The target is a DNA-packaging protein from Bacillaceae, with this sequence: MIPVVEHVKQFLRIDGSEDDMLLTSLIAAAKEYVKNATGLTVDEENELQILAVTMLVTHWYENREPLGQANMLEFSLNSIFLQLSYCYPPPPDPVDI

The starting design is this 63-residue minibinder: SYLEIALERLKREAKEALEEIMEEGENGESDGSIDFKFYKALSLVLSAINLEKIVKEYKAANQ

The predicted pose of the binder on its target:
Amino acid sequence: MIPVVEHVKQFLRIDGSEDDMLLTSLIAAAKEYVKNATGLTVDEENELQILAVTMLVTHWYENREPLGQANMLEFSLNSIFLQLSYCYPPPPDPVDI
Amino acid sequence: SYLEIALERLKREAKEALEEIMEEGENGESDGSIDFKFYKALSLVLSAINLEKIVKEYKAANQ
Repeated sequence: MIPVVEHVKQFLRIDGSEDDMLLTSLIAAAKEYVKNATGLTVDEENELQILAVTMLVTHWYENREPLGQANMLEFSLNSIFLQLSYCYPPPPDPVDI
Repeated sequence: SYLEIALERLKREAKEALEEIMEEGENGESDGSIDFKFYKALSLVLSAINLEKIVKEYKAANQ
């Protein structure tokens, strides 16, 4: 089992530890993003969940822009969340609760 | 079963979307349109996560 930060660093081909604190913060934010989008707490053994976290961190790291530009990104993310919530609702309660 | 077939197709579609992003990123079509392609690929991965959960729950209920 590889820590997520090392998996992300391999994906980005980062050699040093200069950005470890930034990456750790981005990973925490990405885990919250996936939890909000799917309702599932990220399981480091789940390949798809780790892929989603890695994609988010990679994207944000390559676009190392100030959070002031996050308003446009936040708008796009909210629209995607709403669509995913309608297309994949949580499992229904048991019929006879 | 249908759910497992759908999951495999969705995983393949997500992989193909990611490959398109990597190819286009090298060609300098990186402004604006990459954001939309990135979020499309992410949406596919998130959908696969939800479908995988449904498949697991179906299998557990079907024993």

Every structure and binding effect described here is computed rather than measured.

Within the binder, the Glu24→Ala replacement increases predicted affinity for the target. The position lies on the first helix, and neither side chain keeps a steady contact with the target. The binder shifts its pose, but the contacts don't explain the gain. Ala24 is carried forward.

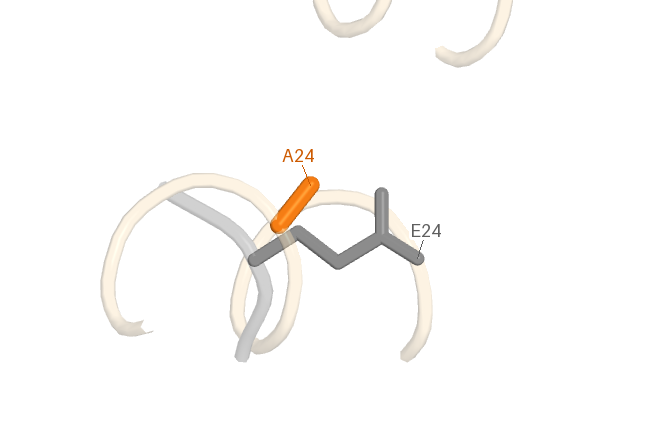
Glu24→Ala, with the old side chain gray and the new one orange; target residues, blue when shown, are too distant to appear. Here and below, any dashes link polar atoms that lie close in one sampled model; some don't hold up in repeat predictions, and the text doesn't count them.

The next step examines Glu8→Leu, also on the first helix. Predicted binding is essentially unaffected. Neither residue engages the target, and as the pose shifts, binder Leu18 gains contact with target Leu51 while binder Leu42 loses target Tyr33. Glu8 stays.

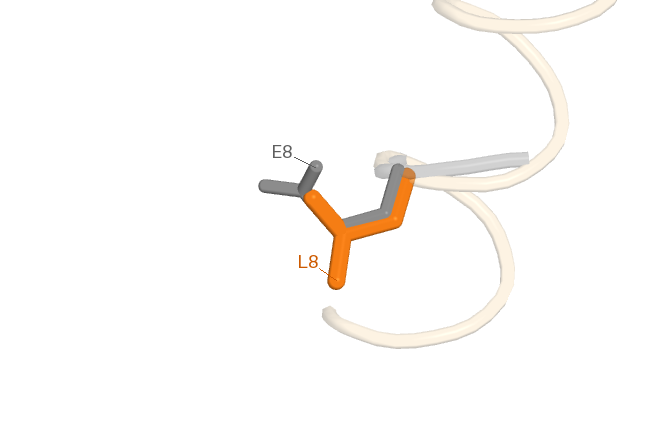
Glu8→Leu, with no target residue near enough to draw.

The Asp31→Lys variant is predicted to bind more strongly than the best design so far. On the binder's second helix, the aspartate has no steady partner, whereas the longer lysine forms a hydrogen bond with target Asn63. That reach may help, as may trading a negative charge for a positive one near the target's Glu62 and Glu74. Lys31 is kept.

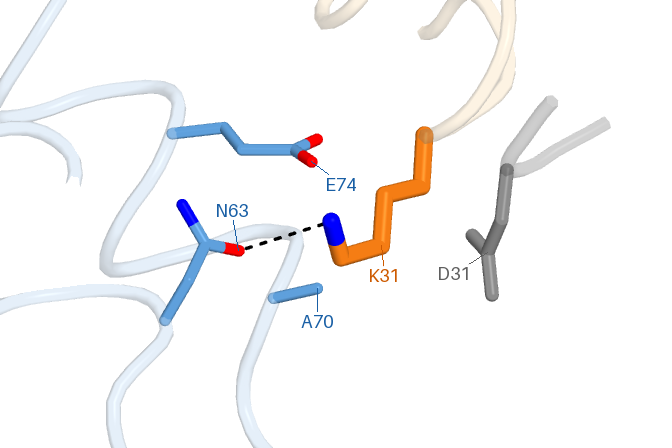
Asp31→Lys beside target Asn63, Ala70 and Glu74.

Made together on the second helix, Ile34→Lys and Glu52→Phe sharply decrease predicted affinity. Binder Ile34 has no steady target contact, but Glu52 hydrogen-bonds to target Asn46 and rests against target Leu48. Phenylalanine cannot make that bond, which is one possible cause. However, the variant cannot be placed reliably on the target, and the two effects cannot be separated. Both replacements are dropped.

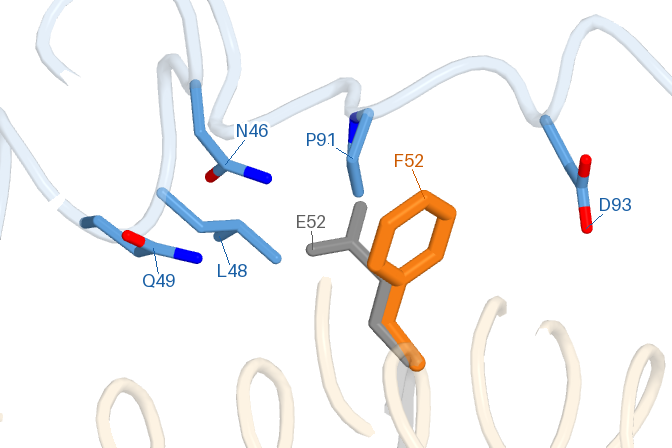
Glu52→Phe, overlaid on the earlier pose near target Asn46, Leu48 and Gln49.

Next comes Ile49→Lys, on the same helix. Predicted binding is greatly diminished. The isoleucine nestles against target Thr38, Leu48 and Gln49, while the lysine variant has no dependable pose. A likely reason is that this site would force a charged group to shed water without offering an opposite charge in return. Ile49 stays.

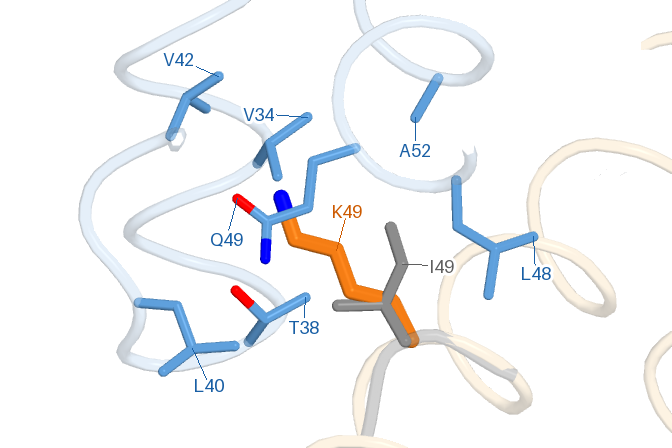
Ile49→Lys, overlaid on the earlier pose among target Thr38, Leu48 and Gln49.

With Ile21→Trp, the binder is expected to bind more strongly than the best design so far. This first-helix isoleucine only grazes target Asn78 and Phe81, whereas tryptophan, in a shifted pose, lies against target Met55 and Thr58. Its broad ring probably covers surface that a smaller side chain cannot. Elsewhere, binder Leu18 picks up target Leu51, binder Phe38 picks up target Leu56, and binder Met22 moves from target Asn78 to Phe11. Trp21 is carried forward.

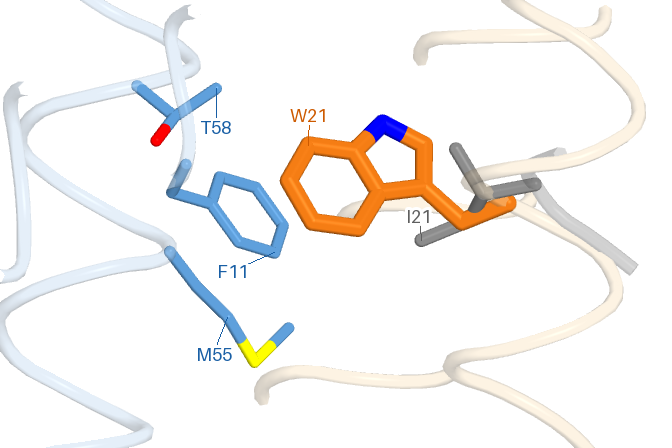
Ile21→Trp with target Phe11, Met55 and Thr58.

On the second helix, Lys53→His leaves predicted affinity about the same. Although the pose shifts, both side chains lean on target Leu40, suggesting that this loop residue accepts a ring as readily as lysine's carbon chain. Lys53 stays.

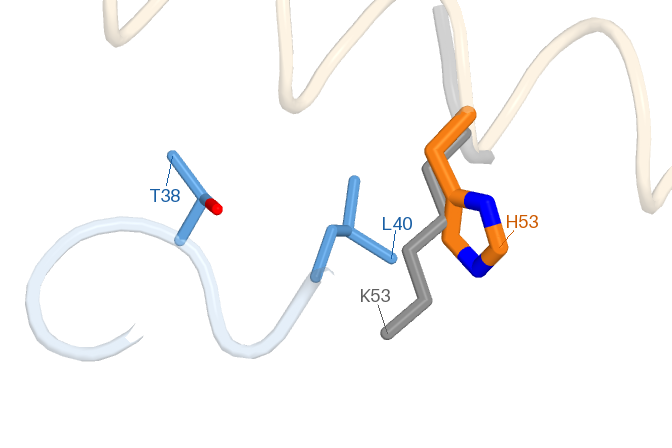
Lys53→His beside target Thr38 and Leu40.

This step pairs Leu18→Val with Gly25→Lys on the first helix. Predicted binding is enhanced. The pose shifts, and the smaller valine preserves leucine's contacts with target Leu51 and Met55. Where glycine has no steady contact, lysine lies along target Glu62 and forms a salt bridge with it. That charge pairing is a plausible source of the gain, though neither replacement is tested alone. Both are kept.

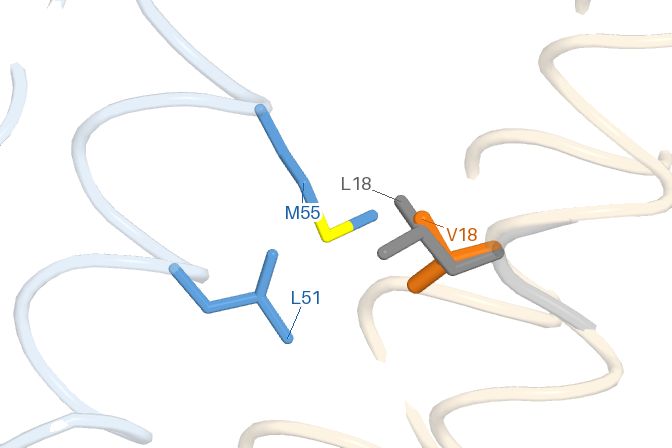
Leu18→Val with target Leu51 and Met55.

The Ser33→Ile variant is predicted to bind about as strongly as the best design so far. The pose moves, but this second-helix position has no steady partner either way, so the added hydrophobic surface seems to go unused. Ser33 stays.

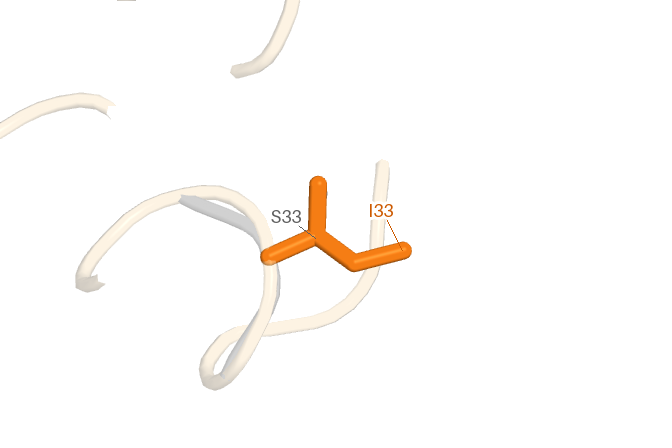
Ser33→Ile, with no target residue within drawing range.

Nearby in the binder, Asp35→Ser makes little difference to computed affinity. The aspartate only brushes target His59, and serine makes no lasting contact. The hydrogen bond from binder Lys31 to target Asn63 also disappears, which suggests that Lys31's benefit does not rest on that bond alone. Asp35 is retained.

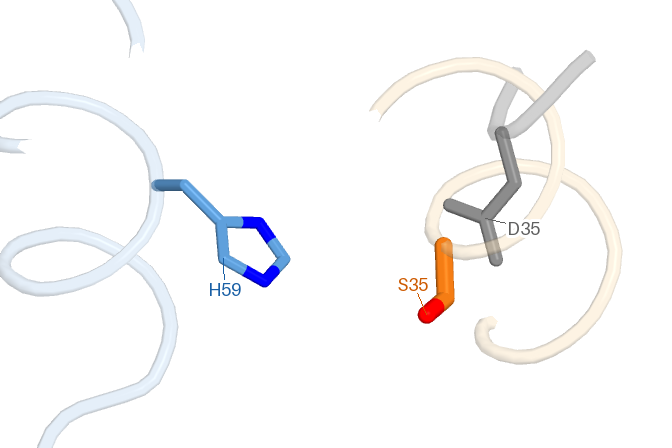
Asp35→Ser beside target His59.

Here the replacement is Asn50→Pro, on the second helix. Modelled binding is largely unaffected. Asparagine skims target Ala37 and Thr38, and proline skims target Thr38 and Leu40. In the shifted pose, binder Leu46 gains target Val34, while binder Val18, Lys25 and Ala48 lose their packing against target Leu51, Glu62 and Leu48, respectively. Proline often strains a helix, and the contacts don't explain why it is tolerated here. Asn50 stays.

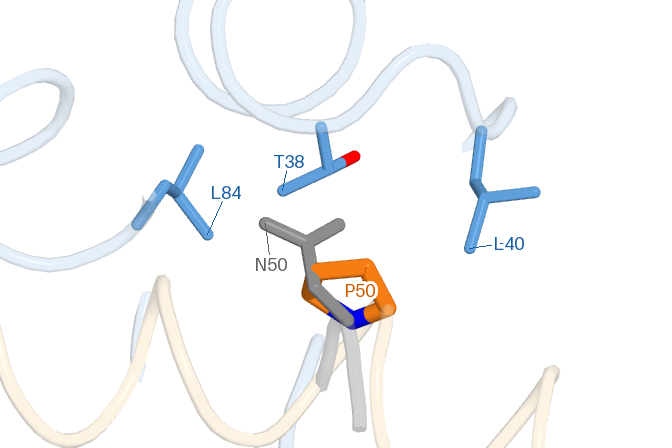
Asn50→Pro near target Thr38, Leu40 and Leu84.

A variant carrying Leu46→Gln and Glu52→Tyr is predicted to bind far less strongly than the best design so far. On the second helix, leucine's packing against target Ala37 gives way to glutamine's glancing contact with target Tyr33 and Ala37. Tyrosine loses glutamate's hydrogen bond to target Asn46 and its packing against target Leu48, hardly reaching either. Lost hydrophobic contact, the lost bond or both could be responsible. Neither replacement is kept.

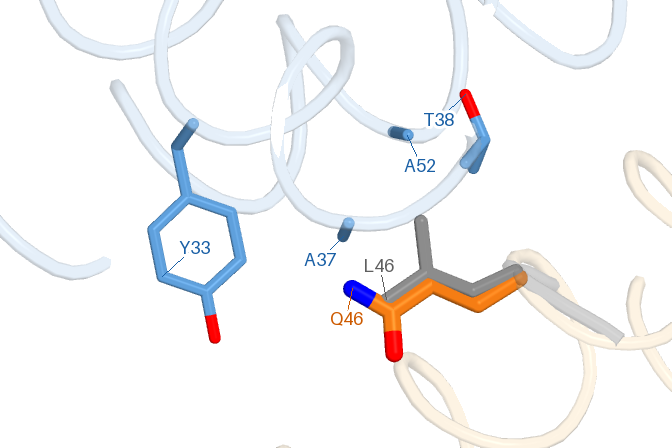
Leu46→Gln with target Tyr33, Ala37, Thr38 and Ala52.

Within the second helix, Tyr39→His does not appreciably alter predicted affinity. Tyrosine rests on target Tyr86, while histidine finds no steady partner, and binder Lys31 again loses its bond to target Asn63. Neither contact appears essential. Tyr39 stays.

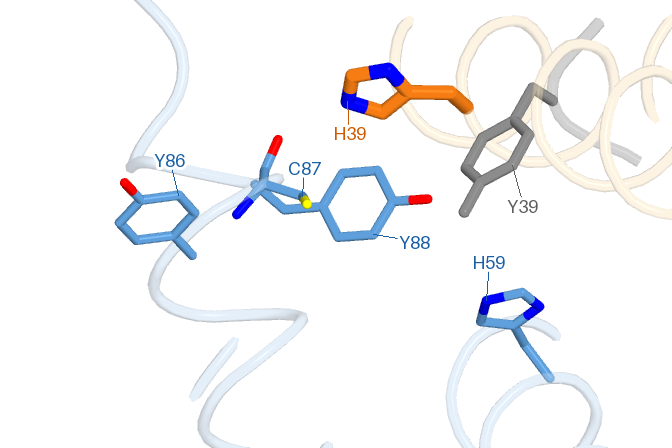
Tyr39→His near target His59, Tyr86, Cys87 and Tyr88.

The following step combines Lys25→Tyr and Tyr39→Met. Predicted binding is diminished. Binder Tyr25 still lies against target Glu62 and hydrogen-bonds to it, but the salt bridge is gone. In the shifted pose, binder Met39 lacks the contact with target Tyr86 and only grazes target Leu77 and Ile80. Since histidine is tolerated at binder position 39, the lost charge is the likelier cause, though this step does not isolate it. Both replacements are dropped.

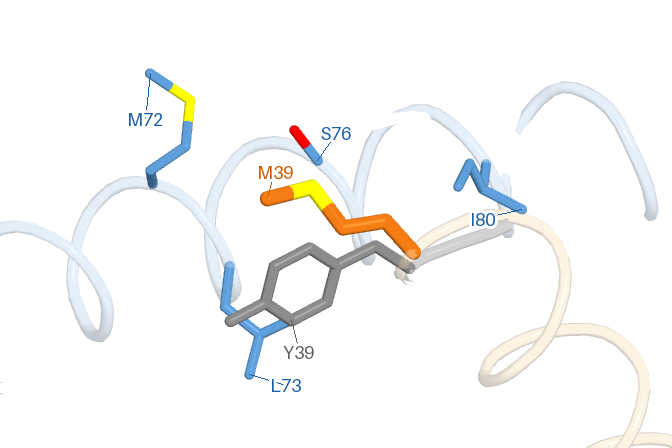
Tyr39→Met near target Met72, Leu73, Ser76 and Ile80.

The Ala41→Ile variant is expected to bind much more weakly than the best design so far. This second-helix alanine scarcely reaches target Met55, and isoleucine presses against it. But the pose shifts, so that binder Val18 loses target Leu51 and Met55, and binder Val45 loses Met55 too. The bulkier, branched side chain seems to act as a wedge, gaining its own contact at its neighbours' expense. Ala41 stays.

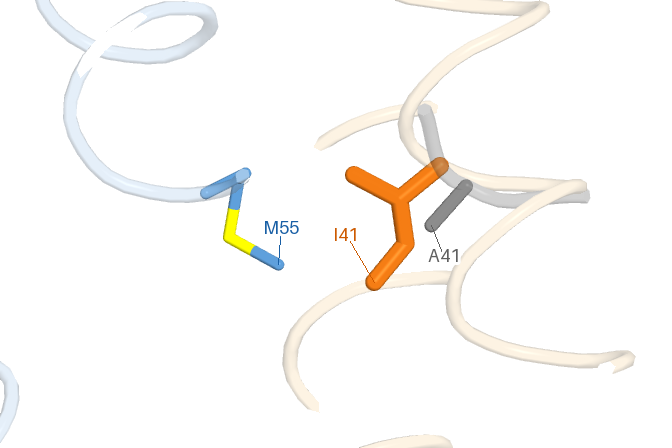
Ala41→Ile beside target Met55.

On the first helix, Trp21→Leu decreases predicted affinity. Tryptophan now spans target Met55, Thr58 and His59, whereas leucine just brushes Met55. As the pose shifts, binder Val18, Lys25 and Val45 lose their packing against target Leu51, Glu62 and Met55, respectively. Being hydrophobic is apparently not enough here, and Trp21 is retained.

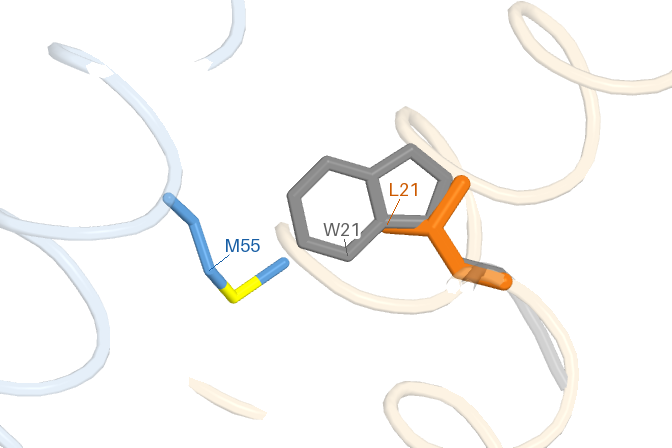
Trp21→Leu beside target Met55.

Now consider Glu57→Ile, toward the end of the second helix. Computed binding is essentially unaffected, consistent with neither side chain holding a contact with the target. Glu57 stays.

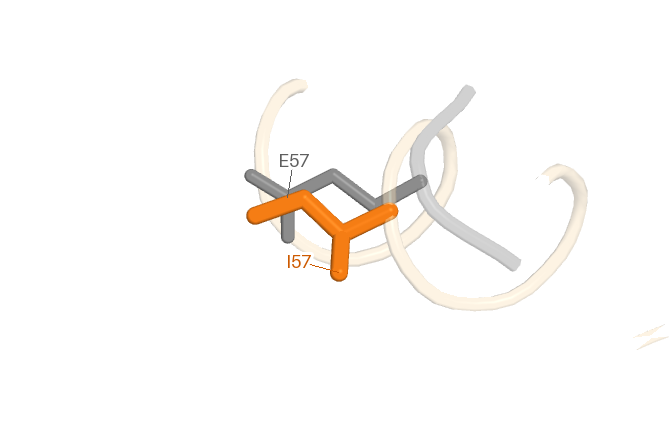
Glu57→Ile, with no target residue close enough to show.

With Ile49→Gln, the binder is predicted to bind far less strongly than the best design so far. Glutamine keeps isoleucine's contacts with target Leu48 and Gln49 and adds a hydrogen bond to the backbone of Leu48. However, it loses target Thr38, while binder Val45 and Leu46 lose target Met55 and Ala37, respectively. Taken with the lysine result, this suggests that the site needs a hydrophobic fit that a hydrogen bond cannot replace. Ile49 stays.

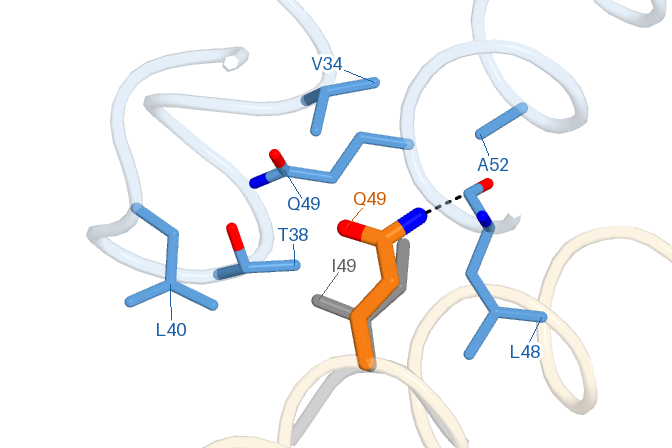
Ile49→Gln among target Thr38, Leu48, Gln49 and Ala52.

Back on the first helix, Trp21→His lowers predicted affinity. Histidine holds none of tryptophan's contacts with target Met55, Thr58 and His59. The pose shifts, and binder Val18 and Lys25 no longer pack against target Leu51 and Glu62. Its smaller, more polar ring probably cannot cover the same patch, so Trp21 remains.

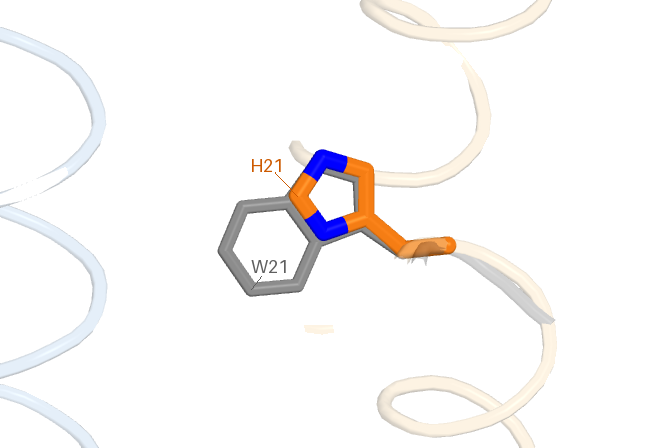
Trp21→His, with no target residue near enough to appear.

The best design overall carries Leu18→Val, Ile21→Trp, Glu24→Ala, Gly25→Lys and Asp31→Lys. It has a confidently modelled interface and is predicted to bind far more strongly than the start. Its sequence is: SYLEIALERLKREAKEAVEEWMEAKENGESKGSIDFKFYKALSLVLSAINLEKIVKEYKAANQ

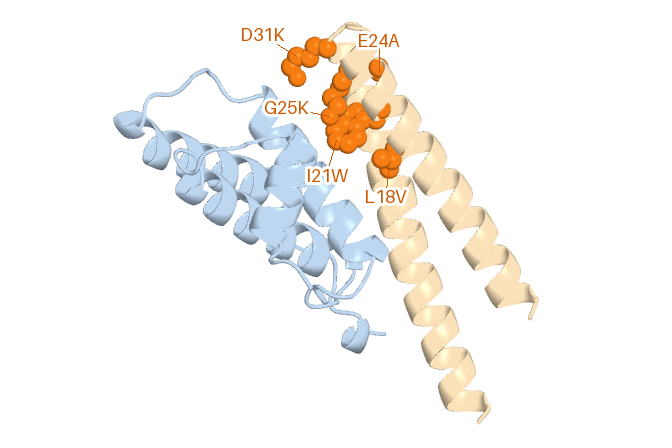
The whole final complex, with the target pale blue, the binder pale orange and the side chains that differ from the start as orange spheres.

Against this target, the predictions favor a closely fitted hydrophobic face over the target helix that bears Leu48, Leu51, Ala52, Met55 and Leu56. The binder supplies it through Val18, Phe38, Leu42, Val45 and Ile49, with Leu46 alongside on target Ala37. The clearest preferences are for a broad aromatic ring at binder position 21, a small side chain at 41 and a hydrophobic one at 49.

Around that face, the predictions favor complementary polar groups. Binder Lys31 sits near target Asn63, binder Lys25 pairs with target Glu62, and binder Glu52 hydrogen-bonds to target Asn46, although the evidence for positions 25 and 52 comes only from paired replacements. The changes to avoid in the binder are a charged or polar residue at 49, extra bulk at 41, a smaller side chain at 21 and, less certainly, an aromatic residue at 52, a polar one at 46 or loss of the positive charge at 25.